A methionine near the N-terminus is the most distinctive residue of the site considered here, offering a long, flexible, nonpolar side chain amid the polar residues of a loop. It belongs to the target, a Uma2 family endonuclease from Actinomycetota, or possibly one domain of that protein. The starting design was a 63-residue minibinder that met the target with two helices. All structures and binding outcomes described here were computed, and none was measured in the laboratory.

The target sequence was: MATQTMQPGDRIPMSWDEYEALGPDVRGEYIDGELVMSPLPTRNHQRIARRVANLIEAALPAGVEVIETWGWKPGTDEFGPDVMVFDDTEEQKRYTGTPHLAVEVLSSDPARDIIRKAAKYAAAGLPRYWIIDPDGPEVIVYVLIDGVLAEKDRHGPGTTVTLNVGPVDVTFDPAELLA

The starting binder was: RRRRSLLDVERYQERLNAAFSEYRSASARERRSGGDSSGRRAAEEARRALIAALRDYLDFLRR

Here is the predicted structure of the unmutated complex.
């Protein structure tokens, strides 16, 4: 093959200014001075992200928001978590504070990105992190303890669970994320 | 209002793919050369061209 196509997981070194100049439609993140390309999400990936955002939104008090696919830039890196719960802000382009919760829906191999992101999120002080596996679906709950996002629980479909999203708890059966 | 033709999309995609292939080749040559100044300059030039091609492609898609 003489011509190569950019693939999910490809990394291109660039400055922040070069990355930002690509505009909002680039499907990627800025991690360790590189554009990291993201896969196109599947139907079930998008359904889970929307449904978890909706059930959280229904429970949130005034002054706290949930959003899908908004850039989070706590420092030099800019991440694109699938869902964030955060205190209301005037920021438009990207969030630079610390969310109450970030949620990632698994959409692809390789699993390497999950481990690397968890360490980055812990270093940025993210207190609550969920990984949702579409196979199930299964909600894997992490909390920040001593600088590490440590797994506290896993919840498959068929049982109603109550989970803290920061200012409130939400109660749902994980099966609802795909039903 | 602008309309994208299939031919125009293919042209931007081919420019991007060519730039990506050249970047990968130049980076590999730089590593084989031990990072000499000629290899570094070629890899940097290819990197900048790739970023420009990516920006051009994304800008075209927004039209």
């Amino acid at each position: 093959m003489a011509t190569q196509t950019m693939q999910p997981g490809d990394r291109i070194p660039m400055s922040w200014d070069e990355y930002e100049a690509l505009g909002p439609d680039v499907r990627g993140e800025y991690i360790d001075g590189e554009l990291v390309m993201s896969p196109l999400p599947t139907r079930n990936h998008q359904r889970i992200a929307r449904r978890v955002a909706n059930l959280i939104e229904a429970a949130l008090p005034a002054g706290v928001e949930v959003i899908e696919t908004w850039g989070w830039k706590p420092g030099t890196d800019e991440f694109g978590p699938d869902v964030m719960v955060f205190d209301d802000t005037e920021e438009q382009k990207r969030y630079t504070g610390t969310p109450h919760l970030a949620v990632e829906v698994l959409s692809s191999d390789p699993a390497r990105d999950i481990i690397r992101k968890a360490a980055k999120y812990a270093a940025a002080g993210l207190p609550r992190y969920w990984i949702i596996d579409p196979d199930g679906p299964e909600v894997i709950v992490y909390v920040l303890i001593d600088g590490v996002l440590a797994e506290k629980d896993r919840h498959g479909p068929g049982t109603t669970v109550t989970l803290n999203v920061g200012p409130v708890d939400v109660t749902f059966d994980p099966a609802e994320l795909l039903a | 209002r602008r309309r994208r033709s299939l031919l125009d999309v293919e042209r931007y995609q081919e420019r991007l793919n060519a730039a990506f292939s050249e970047y990968r080749s130049a980076s590999a040559r730089e590593r084989r050369s031990g990072g000499d100044s000629s290899g570094r300059r070629a890899a940097e030039e290819a990197r900048r061209a790739l970023i420009a091609a990516l920006r051009d492609y994304l800008d075209f898609l927004r039209r």

The binder's first helix lay against the target's N-terminal loop, which includes that methionine, Met6. Its second helix ran from target Ile12 and Pro13, past helical Glu18 and Leu22, to the loop bearing Asp25 and Val26. At each step a script edited the incumbent, the best design so far, and the variant was compared with it.

The first step combined p.Leu16Trp and p.Arg55Asp. Leu16 had rested on target Met6, while Arg55 only grazed target Ala21 and Leu22. Binding was evaluated for the pair, which was predicted to hurt it severely. No reliable complex emerged, so neither a bulky indole nor a reversed charge could be singled out. The starting design remained the incumbent.

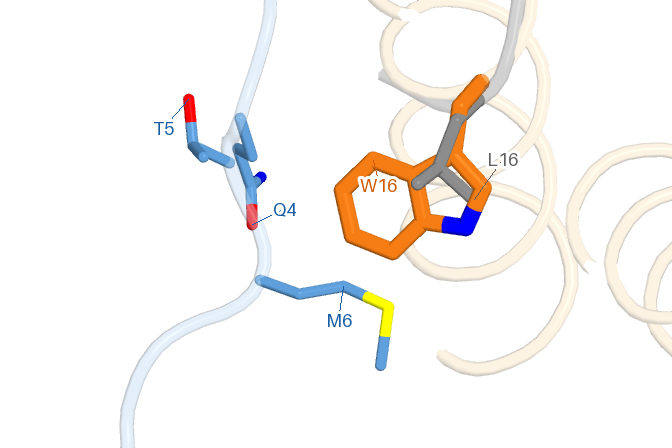
The p.Leu16Trp edit is overlaid on the earlier pose near target Gln4, Thr5 and Met6, with the old side chain gray, the new one orange and target residues blue. Here and below, any dashes link polar atoms that lie close in one sampled model; the text counts only contacts that most of the models share.

Next came p.Arg24Lys and p.Leu58Tyr. Arg24 had brushed target Gln4 and Asp10, and Leu58 had packed against target Leu22 and Val26. Given these edits, the variant was expected to surpass the incumbent, and it took its place. Lys24 settled against Gln4 and Tyr58 against target Asp25 and Val26. Binder Leu54 exchanged target Leu22 for Met6, and binder Arg62 lost its salt bridge to Asp25. A ring with a polar tip may suit this partly acidic, partly nonpolar loop, although neither edit was isolated.

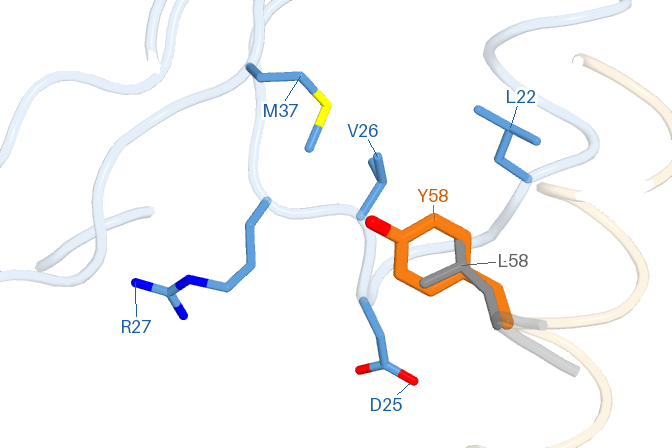
The p.Leu58Tyr edit is shown with target Leu22, Asp25 and Val26.

The edits p.Lys24Glu and p.Tyr58Lys altered those new contacts with target Gln4, Asp25 and Val26. They were annotated as strongly affinity-reducing in the prediction and were discarded. Both new side chains merely skimmed the target, and binder Leu54 left Met6. Although binder Arg62 regained its salt bridge, this apparently could not offset the lost packing.

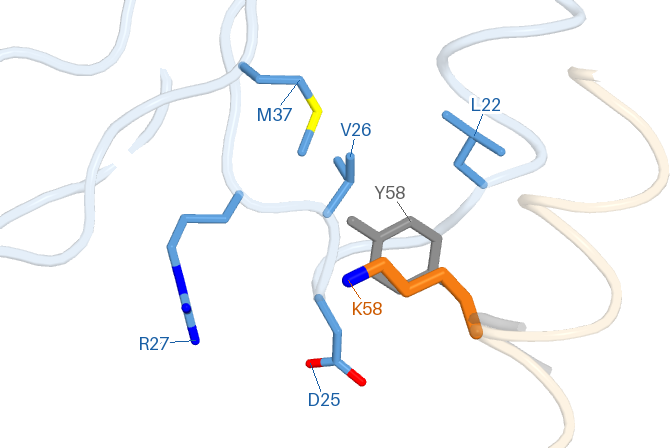
The p.Tyr58Lys edit is shown with target Leu22, Asp25 and Val26.

The fourth step introduced p.Ser21Thr and p.Ile51Val. Ser21 had touched target Thr3 and hydrogen-bonded to the Gln4 backbone, while Ile51 lay on target Met14 and Glu18. The mutant was classified as affinity-enhancing in the model and became the incumbent. Thr21 kept the hydroxyl and its bond, and the smaller Val51 kept the same partners. Binder Leu16 and Lys24 actually lost their packing on target Met6 and Gln4, so the contacts did not explain the gain.

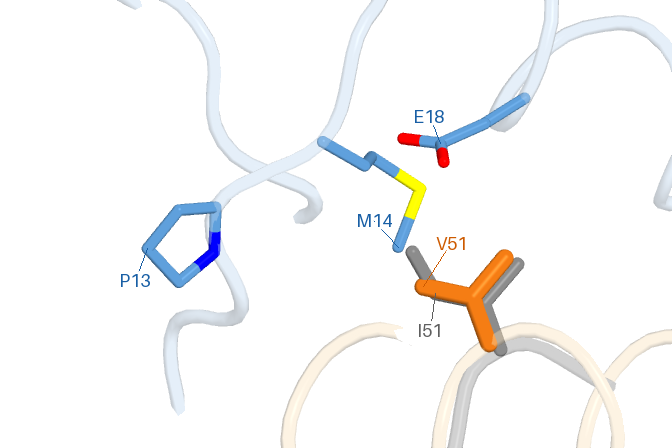
The p.Ile51Val edit is shown with target Pro13, Met14 and Glu18.

In p.Asp36Ala and p.Leu54Met, the old aspartate was a loop residue without a steady target partner, and the leucine had touched target Met6. With these edits, the complex was predicted to form about as readily, and the incumbent stayed. Ala36 made no lasting contact, whereas Met54 reached target Met6, Leu22 and Leu35. A flexible nonpolar chain seemed to be accommodated here, without evident benefit from its longer reach.

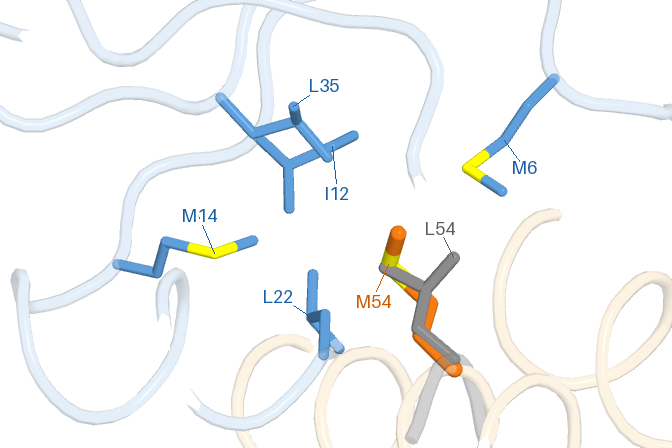
The p.Leu54Met edit is shown with target Met6, Leu22 and Leu35.

The sixth step paired p.Leu50Pro with p.Tyr58His, replacing side chains that had lain on target Ile12 and on Asp25 and Val26, respectively. With both in place, the binder was predicted to fall far below the incumbent and was dropped. It could not be placed with confidence. Proline lacks the backbone amide hydrogen that a helix needs and may have disrupted the second helix, leaving the histidine's effect unknown.

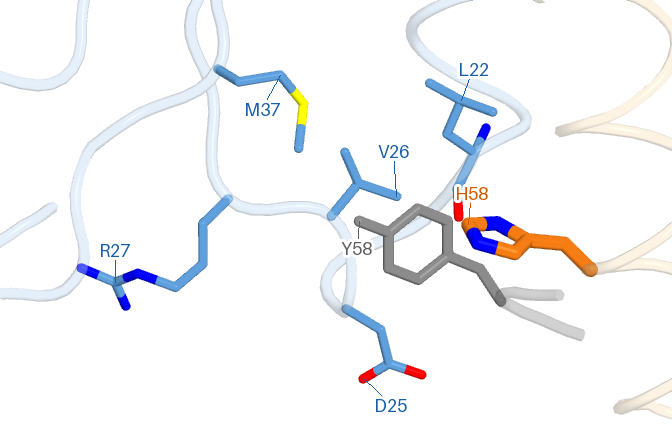
The p.Tyr58His edit is shown with target Leu22, Asp25 and Val26.

Then came p.Thr21Tyr and p.Arg55Trp. Thr21 had held target Thr3 and the Gln4 backbone, and Arg55 had scarcely reached target Ala21 and Leu22. On evaluation, the edits hurt predicted binding and were not retained. Trp55 packed against both its neighbours and hydrogen-bonded to the Ala21 backbone, but Tyr21 only brushed Gln4. The tyrosine's hydroxyl probably sat too far from the helix to replace that of threonine.

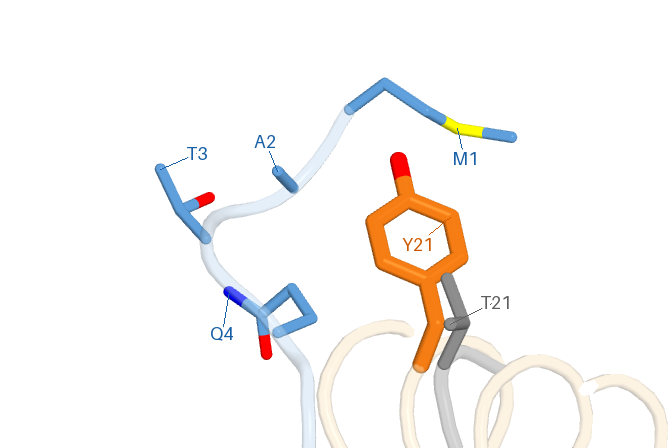
The p.Thr21Tyr edit is shown with target Thr3 and Gln4.

The eighth step made p.Arg47Tyr and p.Tyr58Phe. Arg47 had lain on target Pro13, hydrogen-bonded to its backbone and formed a salt bridge with Glu18, while Tyr58 covered target Asp25 and Val26. The variant was expected to fall far short of the incumbent and was rejected. No dependable pose was found. Losing the arginine's charge and hydrogen bond seemed a likelier cause than losing the hydroxyl at 58, though the two were not separated.

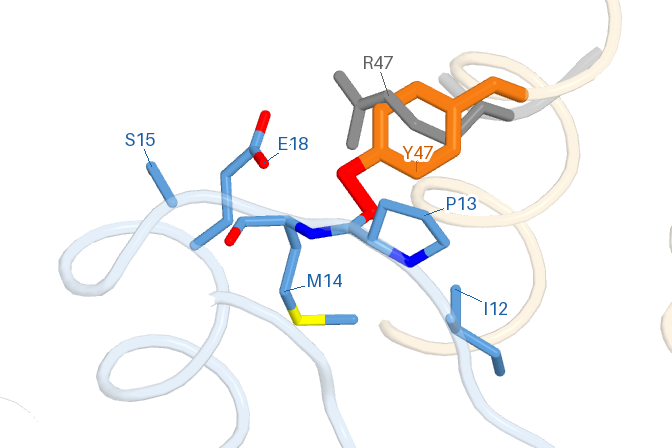
The p.Arg47Tyr edit is shown with target Pro13, Met14 and Glu18.

The edits p.Val51Tyr and p.Arg62Asn replaced a valine lying on target Met14 and Glu18 and an arginine bonded to the target Leu22 backbone. Their predicted annotation was strongly affinity-reducing, so the incumbent stood. Tyr51 added packing on Leu22 and a hydrogen bond to the Glu18 backbone, whereas Asn62 made only slight contact with target Asp25. Asparagine may have been too short to reach the arginine's partner, or the ring too large for its place.

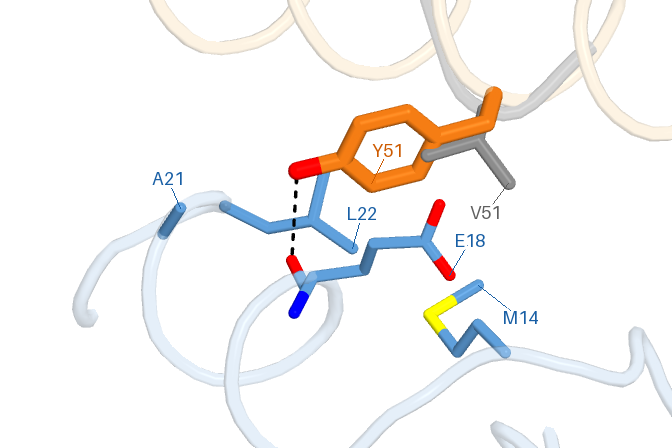
The p.Val51Tyr edit is shown with target Met14, Glu18 and Leu22.

The tenth step joined p.Tyr23Trp to the reversion p.Tyr58Leu. Tyr23 had just reached target Pro13, and Tyr58 had rested on target Asp25 and Val26. The mutant was classified as roughly affinity-neutral in the model and was not adopted. Trp23 packed against target Ile12 and Pro13, and Leu58 returned to Leu22 and Val26. Either leucine served nearly as well as tyrosine, or the indole's added contact made up a deficit.

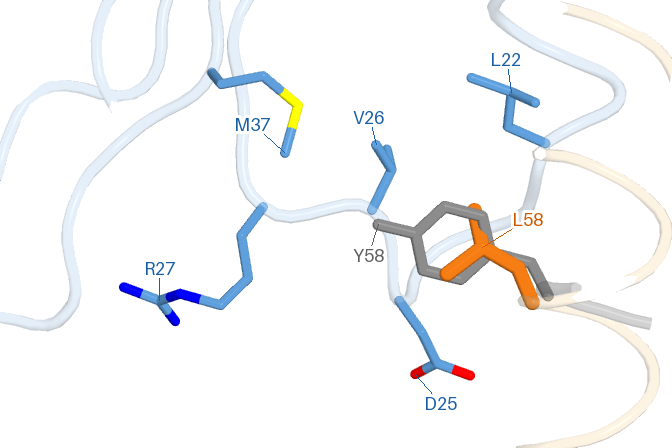
The p.Tyr58Leu edit is shown with target Leu22, Asp25 and Val26.

Next, p.Leu54Phe and p.Tyr58Ser changed the residues facing target Met6 and the Asp25 and Val26 loop. The complex was predicted to form much less readily, and both edits were set aside. Phe54 spread across target Met6, Ile12, Leu22, Val26, Leu35 and Met37, while Ser58 traded packing for a hydrogen bond to the Leu22 backbone. The ring may have crowded this nonpolar patch, and serine was probably too small to cover the loop.

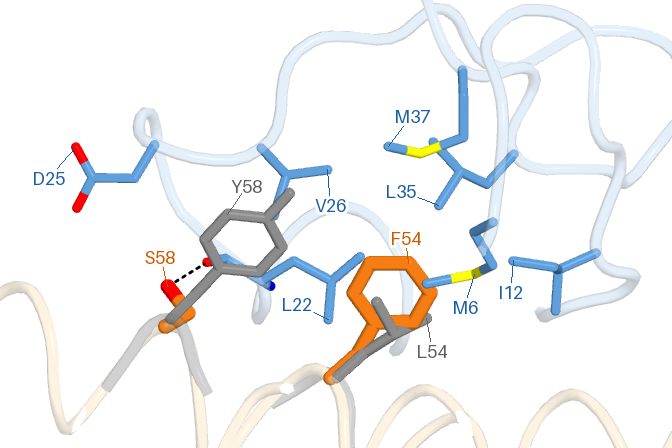
The p.Leu54Phe and p.Tyr58Ser edits are shown with target Met6, Ile12, Leu22, Val26, Leu35 and Met37.

The twelfth step combined p.Tyr58Leu with p.Arg62Leu, removing the ring on target Asp25 and Val26 and the side chain bonded to the Leu22 backbone. In the model, this binder underperformed the incumbent, which was kept. Leu58 again met Leu22 and Val26, and Leu62 lay against Asp25 without that hydrogen bond. Since Leu58 had been tolerated alongside Trp23, suspicion fell mainly on position 62, where leucine offered nothing to a carboxylate or a backbone carbonyl.

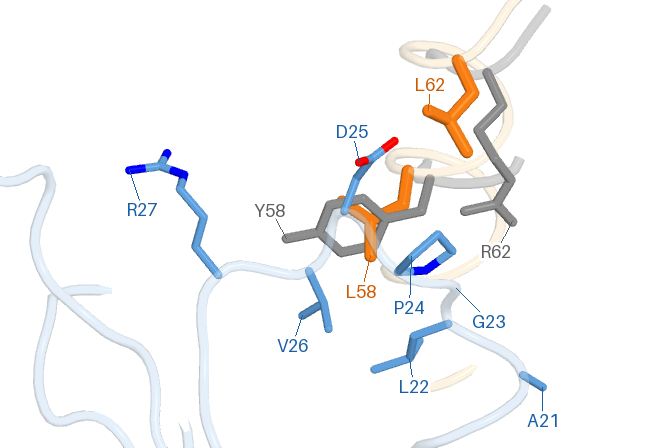
The p.Tyr58Leu and p.Arg62Leu edits are shown with target Leu22, Asp25 and Val26.

There followed p.Phe20Lys and p.Tyr58Gln. Phe20 had nestled among target Gln4, Thr5, Met6 and Asp10, and Tyr58 against Asp25 and Val26. Evaluation predicted that the pair would greatly hurt binding, and it was discarded. Lys20 formed a salt bridge with Asp10 and a hydrogen bond to the Thr5 backbone, Gln58 retained only Val26, and binder Thr21 lost its bond to Gln4. Polar links exposed to water probably made a poor substitute for broad aromatic packing.

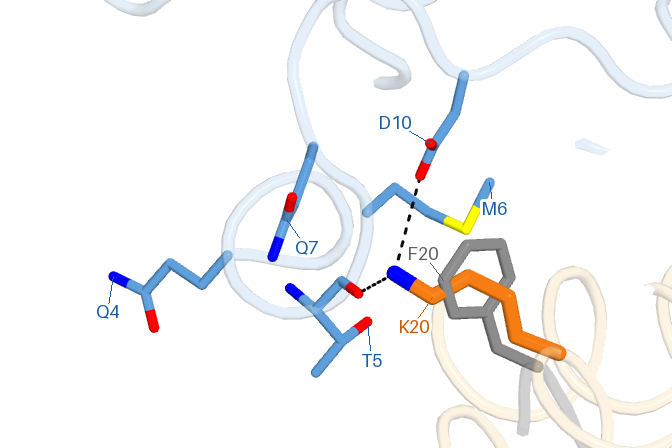
The p.Phe20Lys edit is shown with target Gln4, Thr5, Met6 and Asp10.

The fourteenth step applied p.Tyr23Pro and p.Leu50Glu. Tyr23 had lightly touched target Pro13, and Leu50 had packed against target Ile12. The variant was expected to bind far less well than the incumbent and went no further. It yielded no trustworthy pose. A proline within the first helix and a charge facing nonpolar Ile12 were each plausible causes.

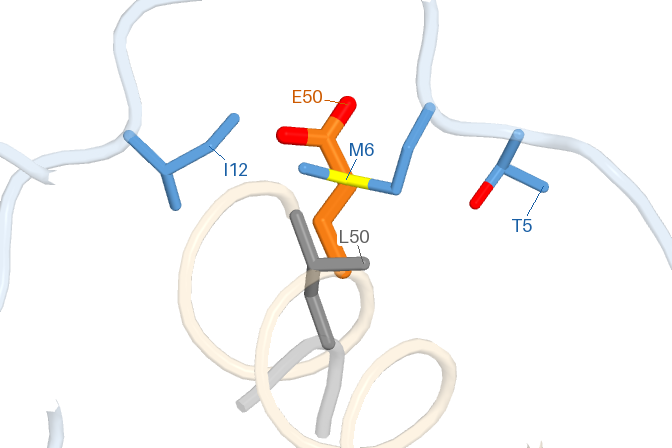
The p.Leu50Glu edit is shown with target Thr5, Met6 and Ile12.

The edits p.Lys24Tyr and p.Leu54Phe replaced a lysine grazing target Gln4 and the leucine on target Met6. They were annotated as sharply reducing predicted affinity and were not kept. Tyr24 remained peripheral, while Phe54 again contacted target Met6, Ile12, Leu22, Leu35 and Met37. Because this loss occurred with binder Tyr58 intact, it strengthened the inference that a rigid ring fitted poorly where leucine and methionine had been accepted.

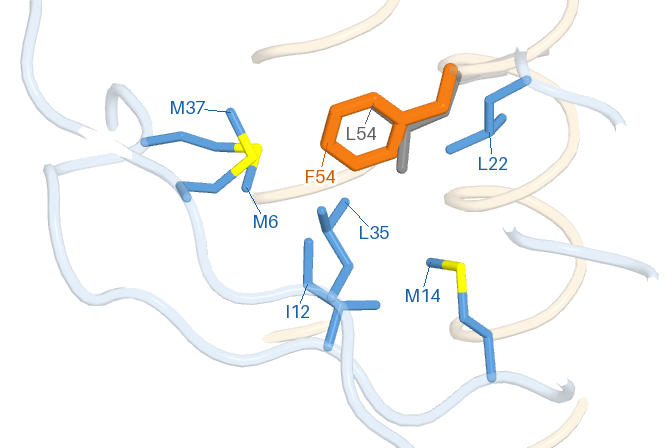
The p.Leu54Phe edit is shown with target Met6, Ile12, Leu22, Leu35 and Met37.

The sixteenth step made p.Leu50Trp and p.Arg62Glu, at positions that had engaged target Ile12 and the Leu22 backbone. The computed classification was strongly affinity-reducing, leaving the incumbent unchanged. Trp50 kept Ile12 and added target Met6, but Glu62 lost the hydrogen bond and brought a negative charge close to target Asp25. Repulsion was a likely contributor, although the indole's bulk could not be excluded.

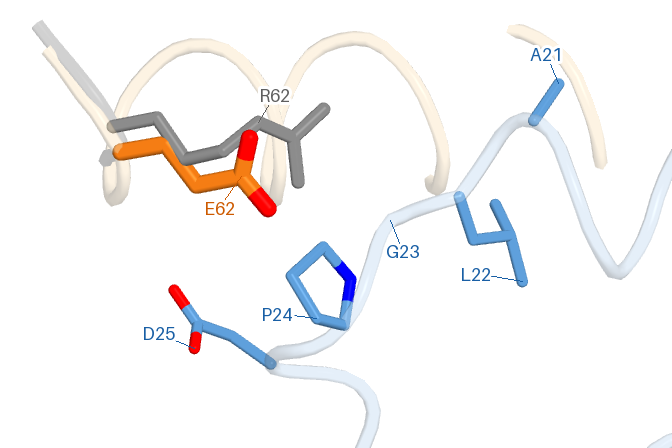
The p.Arg62Glu edit is shown with target Leu22, Pro24 and Asp25.

Then p.Thr21Tyr was paired with p.Ser25Trp. Thr21 had engaged target Thr3 and the Gln4 backbone, whereas Ser25 had no steady partner. The complex was predicted to form less readily, and the variant was passed over. Tyr21 packed against Gln4 without the hydrogen bond, and Trp25 found no lasting contact. This second loss with tyrosine supported a preference for a short hydroxyl-bearing side chain at 21.

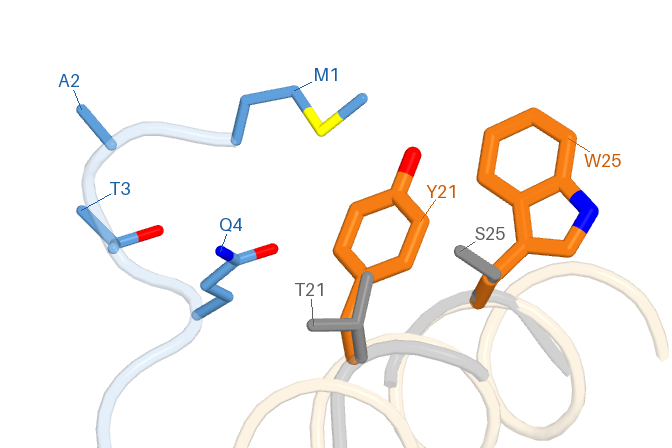
The p.Thr21Tyr and p.Ser25Trp edits are shown with target Ala2, Thr3 and Gln4.

The eighteenth step introduced p.Arg47Ala and p.Arg62Asp. Arg47 had bridged target Pro13 and Glu18, and Arg62 had bonded to the target Leu22 backbone. With these in place, the binder appeared in the model to underperform the incumbent by a wide margin, and it was rejected. Ala47 had no steady contact, and Asp62 sat near the like charge of target Asp25. The second helix had thus lost both its polar anchors and probably acquired a repulsion.

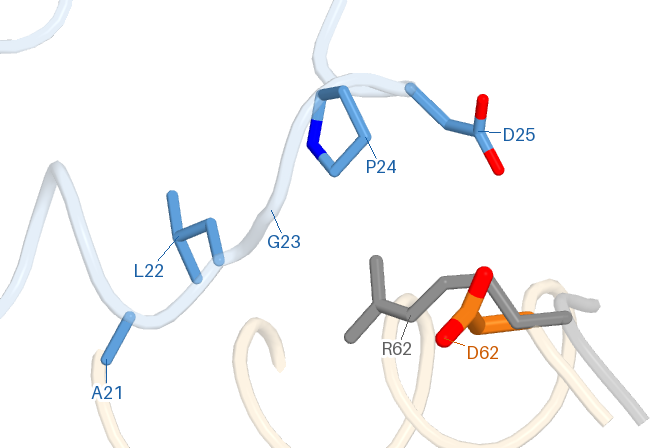
The p.Arg62Asp edit is shown with target Leu22, Pro24 and Asp25.

The best design overall was that of the fourth step, carrying p.Ser21Thr, p.Arg24Lys, p.Ile51Val and p.Leu58Tyr. It was predicted to bind better than the starting design, and its interface was modelled with confidence.

Its sequence was: RRRRSLLDVERYQERLNAAFTEYKSASARERRSGGDSSGRRAAEEARRALVAALRDYYDFLRR

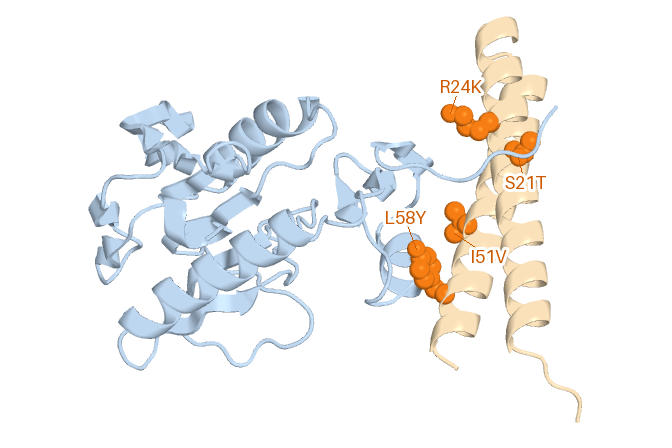
The final complex is shown with the target pale blue, the binder pale orange and the side chains that differ from the start as orange spheres.

Because edits always came in pairs, the preferences of single positions remained inferences. On the binder's first helix, the predictions favored an aromatic ring at 20 against target Gln4 through Met6 and Asp10, and a small hydroxyl-bearing residue at 21 for the Gln4 backbone, with Asn17 resting on target Thr3. On the second, they favored modest aliphatic side chains at 50, 51 and 54, facing target Ile12, Met14 and Met6 respectively. Position 58 fared best with tyrosine, or leucine alongside Trp23, over target Val26. Arginines were favored at both ends of this stretch, at 47 for target Pro13 and Glu18 and at 62 for the Leu22 backbone beside Asp25.

The predictions argued against helical prolines, acidic residues facing target Asp25 or Ile12, lysine at 20, small or flexible polar residues at 58, and aromatic rings at 21 and 54, with weaker evidence against rings at 50 and 51. Added contacts alone did not bring better predicted binding. The favored binder kept closely fitting nonpolar side chains at the centre and preserved its hydrogen bonds to the target's backbone.